Q: The target is a (+)RNA virus helicase C-terminal domain-containing protein from Veillonella, possibly just one domain of it.

Target sequence: MVTAQDIKERWESLQADEERILFIVGGPGSGKSKLIRELAEQDGWKYIEAKELIDDEFLEIARDLRPDMAKDVMCKALKACGSDVILLDNVNVLFAPILNLKPIELLKTVSAMYPIVVGWRGRFDGDNLFLEHNNNPNYFSFKVEKPDRIVSID

Starting minibinder sequence: MSFREQLDELLEVAEEYLGPEQVKEFRREAKRLLSSEKNMSPKQEKSILMFLLEFFLDMFGEDEDQ

Predicted structure:
């Protein structure tokens, strides 16, 4: 069973990386949300649901401009949090097609400035990270180049 | 894009990416908003599109852990 201490140890091992990002991966009922809330009890760690970043100001950006402008908007929101680490949960919304985003590229780029721990609904097979959405376990996937950034809890 | 074109795009996206019950709910809400507004100003049209976009995103991002 993966504990909050296991996550903290993995997180500390990544602090020399240019892109400071960790994915906590689990399916429905895996205990992922409980683990993330435990991590949020740490000083300097802030819990945010990804849909909180998708406000009216963001949605008023022209769809074609969103990929280029999303980094700056997200960084501004995260800077306002004033925390050392962002726990970003329920990220499926970032993959909504109407938003016209490149979520993995966006998160990695932002993580060079603001350390992010991502709550990821899905599974990791050792090579690819899969996003589950609406009973589709293969809604989105990408090849993971640095597997140490993935912690599967189920 | 015109109001109707933007609405049609959002309906297409909803049908492609939401579950069947979510699509029914989305279409019902869209019909309700359009039926209440017969001579809409550009401001009212933008408000309806923004509401439906946010409604779609809430459904898309809905937590299913229940």
């Amino acid at each position: 069973m993966v504990t909050a201490q296991d996550i903290k140890e993995r997180w500390e091992s990544l602090q020399a990386d240019e892109e400071r990002i960790l994915f906590i991966v689990g399916g429905p009922g895996s205990g992922k949300s409980k683990l993330i809330r435990e991590l949020a009890e740490q000083d300097g760690w802030k819990y945010i649901e990804a849909k909180e970043l998708i406000d009216d100001e963001f949605l008023e950006i022209a769809r074609d401009l969103r990929p280029d402008m999303a980094k700056d908007v997200m960084c501004k929101a995260l800077k306002a949090c004033g925390s050392d680490v962002i726990l970003l949960d329920n990220v499926n919304v970032l993959f909504a097609p109407i938003l016209n985003l490149k979520p993995i590229e966006l998160l990695k780029t932002v993580s060079a400035m603001y350390p992010i721990v991502v709550g990821w609904r899905g599974r990791f097979d050792g090579d690819n990270l899969f996003l589950e959405h609406n009973n589709n376990p293969n809604y989105f996937s990408f090849k993971v180049e640095k597997p140490d950034r993935i912690v599967s809890i189920d | 894009m015109s109001f109707r074109e933007q609405l049609d795009e959002l309906l297409e996206v909803a049908e492609e990416y939401l579950g069947p019950e979510q699509v029914k709910e989305f279409r019902r809400e869209a019909k309700r908003l359009l039926s209440s507004e017969k001579n809409m100003s550009p401001k009212q049209e933008k408000s309806i599109l923004m509401f439906l976009l946010e409604f779609f995103l809430d459904m898309f991002g809905e937590d299913e852990d229940q």

A: Every effect described here rests on a computed assessment of a predicted interface, so neither structures nor outcomes are measured.

Q: The first design combines p.Tyr17Trp, p.Leu53Ile and p.Glu54His. In the starting binder, our baseline, Tyr17 on helix 1 lies against target Pro97 and Tyr139. On helix 3, Leu53 touches target Leu59 and Ile98, and Glu54 sits near the like-charged target Asp56. What happens?

A: Predicted affinity is about the same. Trp17 adds a backbone hydrogen bond with target Asn134, and His54 hydrogen-bonds to Asp56. However, Ile53 loses Ile98 and binder Leu57 loses Leu59, so gains and losses may cancel.

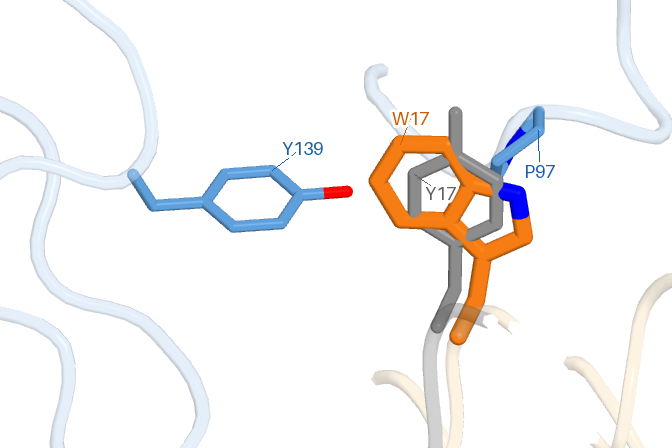
The p.Tyr17Trp site with target Pro97 and Tyr139; in close-ups, old side chains are gray, new ones orange and target residues blue. Each close-up shows one of several predicted models, with close polar atoms joined by dashes; the discussion ignores those that don't recur across predictions.

Q: Binder Asp58, on helix 3, forms a salt bridge with target Lys51. What does p.Asp58Glu do?

A: It leaves predicted binding essentially unchanged. The longer glutamate makes the same bridge, so either acid seems to serve.

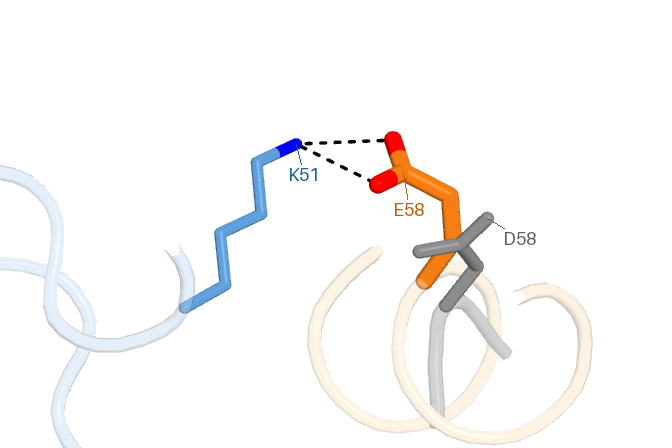
The p.Asp58Glu substitution with target Lys51.

Q: And p.Gly19Ser, in a binder loop that only grazes target Asn134?

A: The model sees no real difference. Serine grazes Asn134 too, and a salt bridge appearing between binder Asp65 and target Lys32 brings no evident benefit.

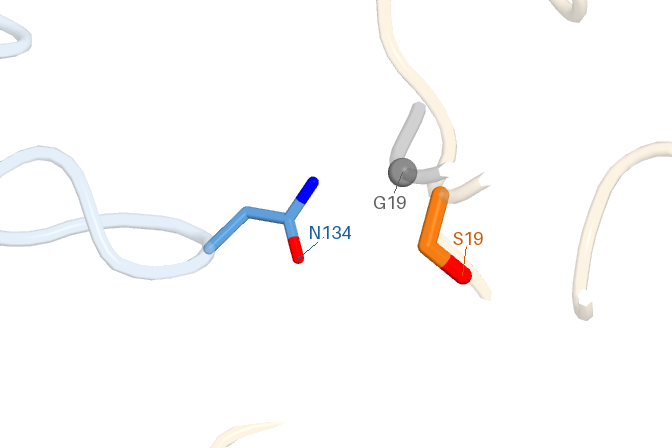
The p.Gly19Ser substitution with target Asn134.

Q: What about p.Leu53Gln, which puts a polar side chain where leucine meets target Leu59 and Ile98?

A: This design is predicted to bind far more tightly and becomes the baseline. Gln53 keeps both contacts and adds hydrogen bonds to the target's Leu59 backbone and Arg66. Its amide probably satisfies polar groups that leucine cannot. The pose also shifts, bringing binder Leu10 against target Ile98 and Val13 against Pro97, while binder Tyr17 leaves Tyr139.

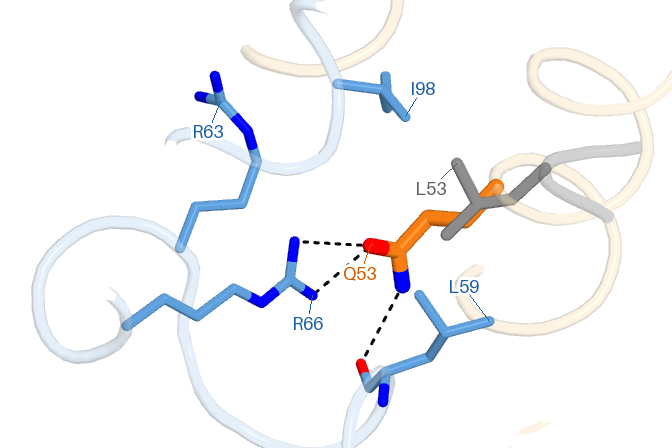
The p.Leu53Gln substitution with target Leu59, Arg63, Arg66 and Ile98.

Q: Near the end of binder helix 3, Asp63 touches target Asn134 and Glu64 brushes Asn135. How do p.Asp63Pro and p.Glu64Asp fare together?

A: They are predicted to impair binding. Pro63 has no lasting target contact, though Asp64 forms a salt bridge with target Arg121. Proline might disturb the helix end, but the contacts do not settle the cause.

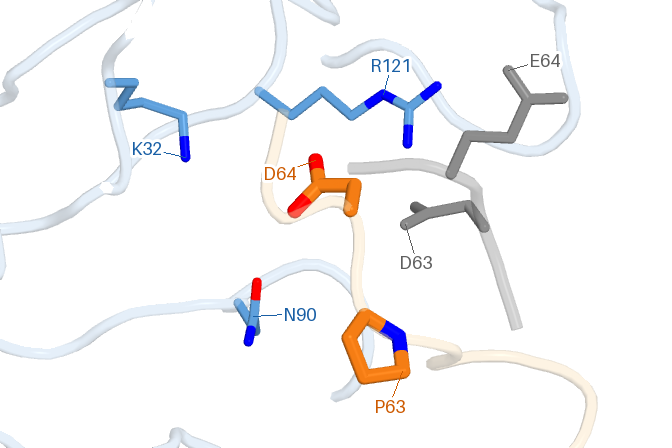
The p.Glu64Asp and p.Asp63Pro substitutions with target Lys32, Asn90 and Arg121, the old binder laid onto the new pose.

Q: Next come p.Gln53Tyr, p.Leu57Met and p.Asp63Arg. Gln53 hydrogen-bonds to target Leu59 and Arg66, Leu57 rests against target Ile98 and Leu99, and Asp63 touches target Asn134.

A: By the model, this design is far less likely to bind. It cannot be placed reliably, so its contacts are unknown. Losing glutamine's hydrogen bonds to a bulky ring is a plausible cause, but any of the three substitutions could contribute.

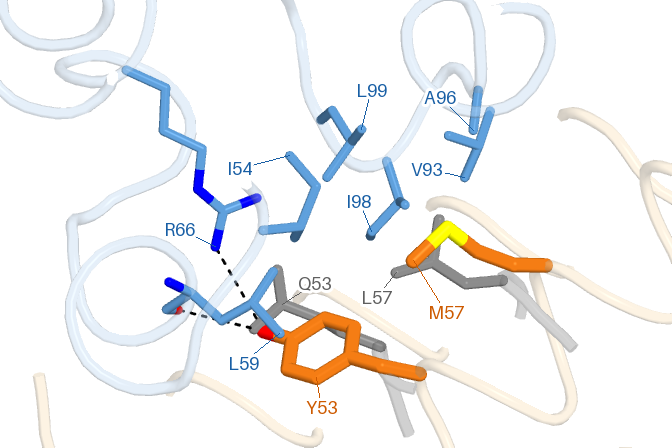
The p.Leu57Met and p.Gln53Tyr substitutions with target residues including Leu59, Arg66, Ile98 and Leu99.

Q: On binder helix 3, Phe56 covers target Pro97 and Ile98, while Glu64 brushes target Asn135. What follows from p.Phe56Arg with p.Glu64Phe?

A: Predicted affinity is much lower, and no trustworthy pose emerges. A charged arginine probably suits that nonpolar patch poorly, although its effect cannot be separated from that of Phe64.

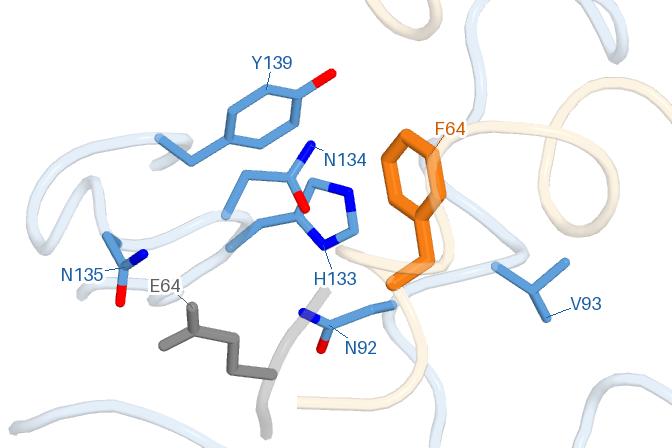
The p.Glu64Phe site with target residues including His133, Asn134 and Asn135, the variant laid onto the baseline pose.

Q: Consider p.Leu10Ile, p.Ser41Asn and p.Phe56Tyr. Leu10 on helix 1 touches target Ile98, Ser41 is a loop residue with no regular target contact, and Phe56 covers target Pro97 and Ile98.

A: The combination is predicted to improve binding, and all three carry forward into the baseline. Ile10 and Tyr56 keep their predecessors' partners, and Asn41 stays off the interface. The fit around Ile98 may be subtly better, but the contacts do not explain the gain or single out a substitution.

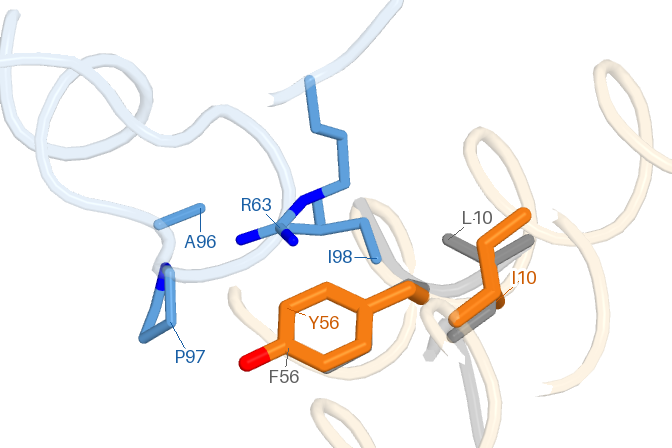
The p.Phe56Tyr and p.Leu10Ile substitutions with target Arg63, Ala96, Pro97 and Ile98.

Q: Binder Gln53 touches target Ile98 and hydrogen-bonds to the target's Leu59 backbone and Arg66. What does p.Gln53Met do on its own?

A: The design is predicted to bind more weakly. Met53 touches only Leu59, with neither hydrogen bond, and binder contacts around target Lys51 rearrange. Methionine is similar in size to glutamine, which suggests that the amide is what matters here.

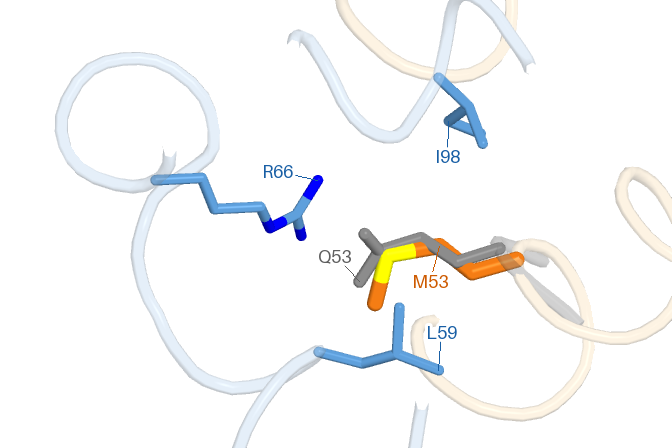
The p.Gln53Met substitution with target Leu59, Arg66 and Ile98.

Q: Binder Phe60, on helix 3, nestles among target Val93, Phe95, Ala96, Pro97, His133 and Tyr139, with a backbone hydrogen bond to His133. Asp63 touches target Asn134. What about p.Phe60Arg with p.Asp63Gly?

A: Binding becomes far less likely, by the model, which finds no convincing arrangement. Burying a charge in that largely nonpolar pocket is probably costly, and glycine may also loosen the helix.

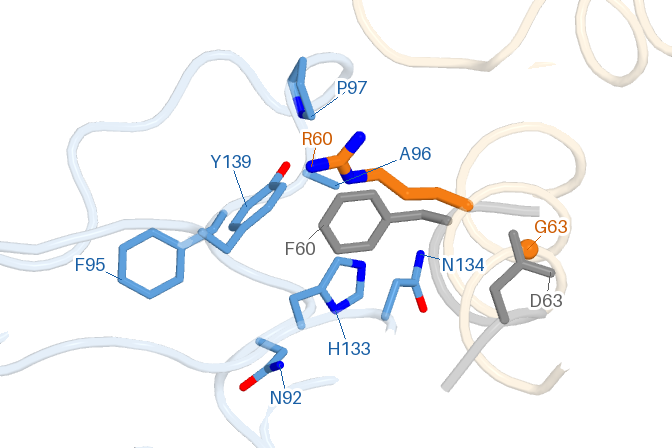
The p.Phe60Arg and p.Asp63Gly substitutions with target residues including Phe95, His133, Asn134 and Tyr139, the variant laid onto the baseline pose.

Q: Another design pairs p.Ile10Ala with p.Phe60Lys. Ile10 touches target Ile98, and Phe60 occupies the pocket just described.

A: These are predicted to impair binding severely, again leaving the pose uncertain. Lysine likewise offers a charge in place of a ring, while alanine has less reach toward Ile98. Both could contribute.

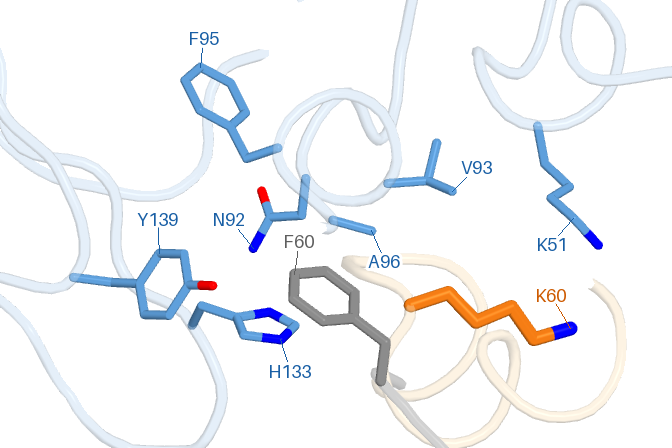
The p.Phe60Lys site with target residues including Val93, Phe95, His133 and Tyr139, the variant laid onto the baseline pose.

Q: What about p.Ile10Ser, p.Met50Tyr and p.Tyr56Leu? Ile10 meets target Ile98, Met50 on helix 3 lies along target Asp56, Leu59 and Glu60, and binder Tyr56 covers target Pro97 and Ile98.

A: Predicted affinity is lower. Ser10 only skims Ile98, Leu56 loses Pro97, and both Tyr50 and binder Lys46 are out of contact with target Glu60. Thinner coverage of Pro97 and Ile98 is a reasonable explanation, though no substitution is isolated.

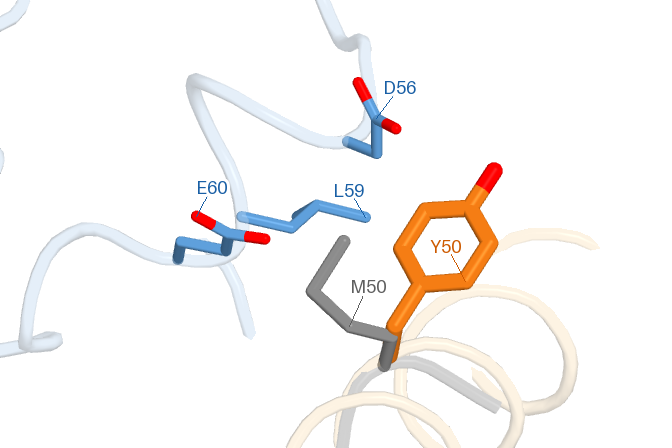
The p.Met50Tyr substitution with target Asp56, Leu59 and Glu60.

Q: Binder Val13, on helix 1, also touches target Pro97 and Ile98. How does p.Val13Phe fare?

A: Weaker binding is predicted. Phe13 keeps both partners and reaches target Arg63, but binder Glu9 no longer lies snugly against Arg63, and binder Tyr56 loses Pro97. The larger ring seems to crowd its neighbors.

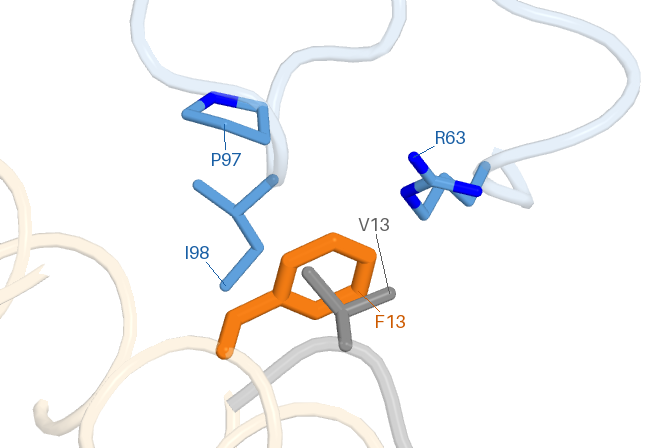
The p.Val13Phe substitution with target Arg63, Pro97 and Ile98.

Q: What does p.Asp63Pro do alone, given that the aspartate touches target Asn134?

A: Predicted affinity holds about level, although Pro63 makes no persistent target contact. The Asn134 contact looks dispensable, and proline alone may not explain the earlier decline with p.Glu64Asp, though the baseline has since changed.

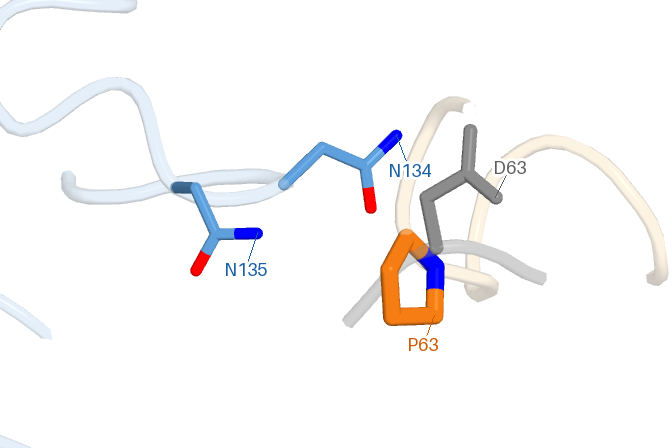
The p.Asp63Pro substitution with target Asn134 and Asn135.

Q: Now take p.Glu9Arg, p.Phe60Met and p.Glu64Asp. Glu9 on helix 1 forms a salt bridge with target Arg63, Phe60 fills its pocket, and Glu64 lightly touches target Asn92, Arg121 and Asn134.

A: This design is predicted to bind much more weakly. Arg9 pairs with target Asp64 but sits near the like-charged Arg63. Met60 retains only target Ala96 and His133, and the binder's Asp64 makes no sustained contact. Charge repulsion and an underfilled pocket are both plausible causes.

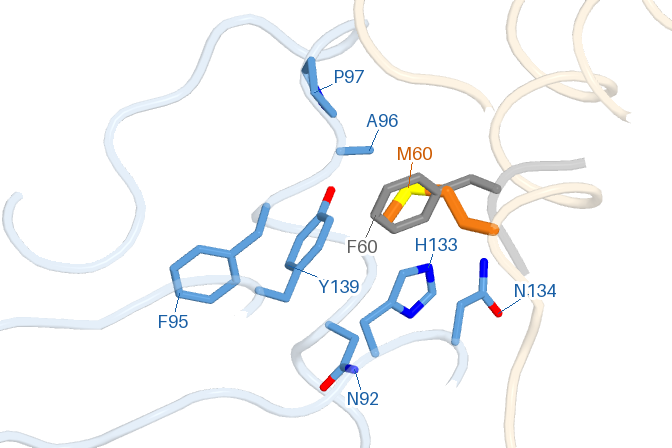
The p.Phe60Met substitution with target residues including Phe95, Ala96, His133 and Tyr139.

Q: On binder helix 3, Lys46 touches target Glu60, and Met50 lies along target Asp56, Leu59 and Glu60. What do p.Lys46Thr and p.Met50Val do?

A: Predicted affinity is higher, and both join the baseline. Thr46 still touches Glu60, Val50 keeps Asp56 and Leu59, and binder Asp58 regains its salt bridge with target Lys51. Shorter side chains may let the helix settle better, but neither can be credited alone.

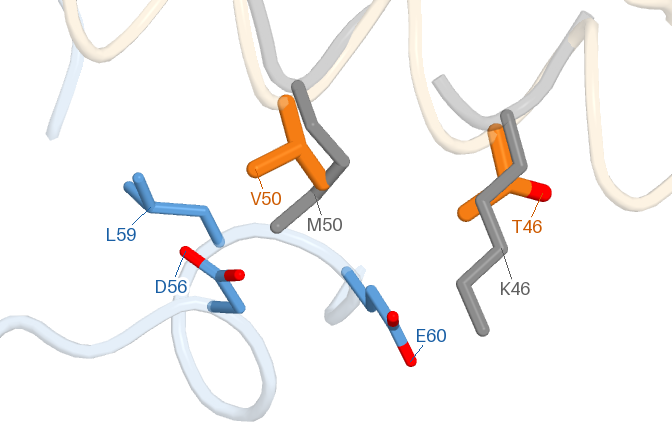
The p.Met50Val and p.Lys46Thr substitutions with target Asp56, Leu59 and Glu60.

Q: Binder Glu62, on helix 3, has no consistent target partner. Glu64 now forms a salt bridge with target Arg121 and a backbone hydrogen bond with Asn134. What about p.Glu62Arg with p.Glu64Asp?

A: Predicted binding hardly moves. Arg62 finds no partner either, and the shorter Asp64 merely brushes its surroundings. Binder Leu57 gains target Leu59, while the salt bridges to Arg121 and Lys51 disappear, suggesting that neither is essential.

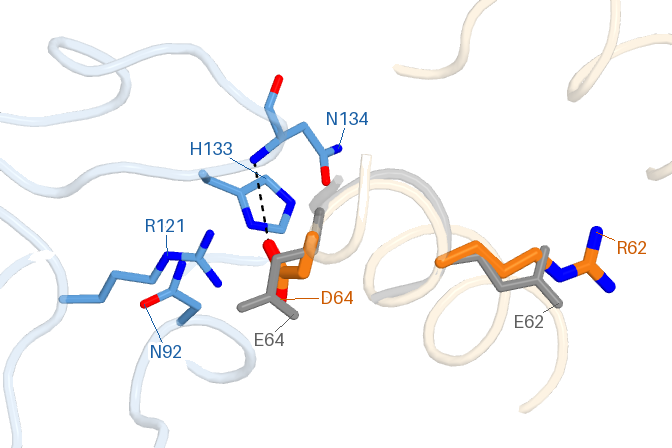
The p.Glu64Asp and p.Glu62Arg substitutions with target Asn92, Arg121, His133 and Asn134.

Q: And p.Glu54Lys with p.Glu64Asp? Glu54 touches target Leu59 near the like-charged Asp56, and Glu64 bonds with target Arg121 and Asn134.

A: The design is about as likely to bind, by the model, so the baseline stands. Lys54 forms a salt bridge with Asp56, but the bridges to target Arg121 and Lys51 are lost. These changes may offset one another, or such charge pairs may simply count for little.

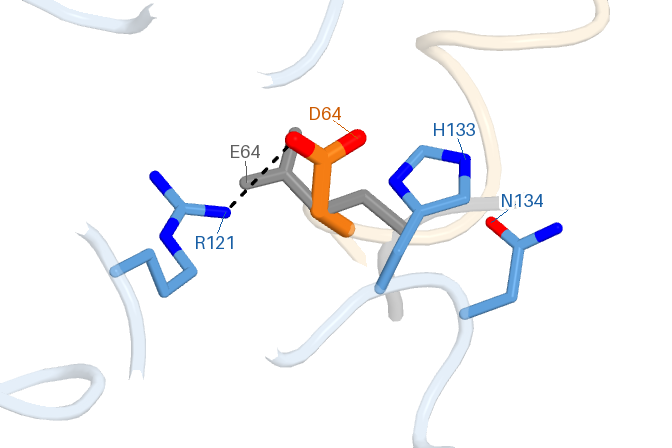
The p.Glu64Asp substitution with target Arg121, His133 and Asn134.

Q: Which design is best overall?

A: The one carrying p.Leu10Ile, p.Ser41Asn, p.Lys46Thr, p.Met50Val, p.Leu53Gln and p.Phe56Tyr. It is predicted to bind far more tightly than the start, with a confidently modelled interface.

Final sequence: MSFREQLDEILEVAEEYLGPEQVKEFRREAKRLLSSEKNMNPKQETSILVFLQEFYLDMFGEDEDQ

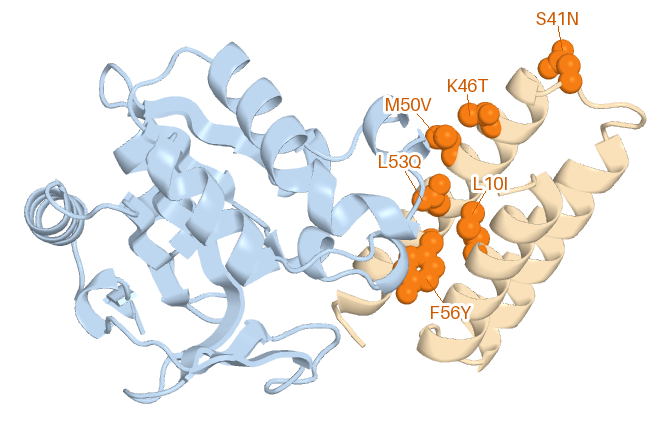
The whole final complex, with the target pale blue, the binder pale orange and side chains that differ from the start as orange spheres.

Q: What does this target want from a binder?

A: The predictions favor nonpolar packing supported by well-placed hydrogen bonds. The clearest preference is glutamine at binder position 53, reaching the target's Leu59 backbone and Arg66. Around target Pro97 and Ile98, they favor binder Ile10, a compact Val13, an aromatic residue at 56 and Leu57, which also meets Leu99. Phenylalanine at 60 suits the pocket lined by target Val93, Ala96, Pro97, His133 and Tyr139, although its replacements all come with other substitutions. Binder Thr46 and Val50 are favored as a pair beside target Asp56, Leu59 and Glu60, and an acid at 9 complements target Arg63.

The predictions argue against bulk at binder position 13 and against losing the amide at 53. With less certainty, they disfavor small residues at 10, positive charge at 9, 56 or 60, and giving up the rings at 56 and 60. The substitutions tried at 19, 54, 58 and 62 bring no clear predicted gain, even in designs that add a salt bridge.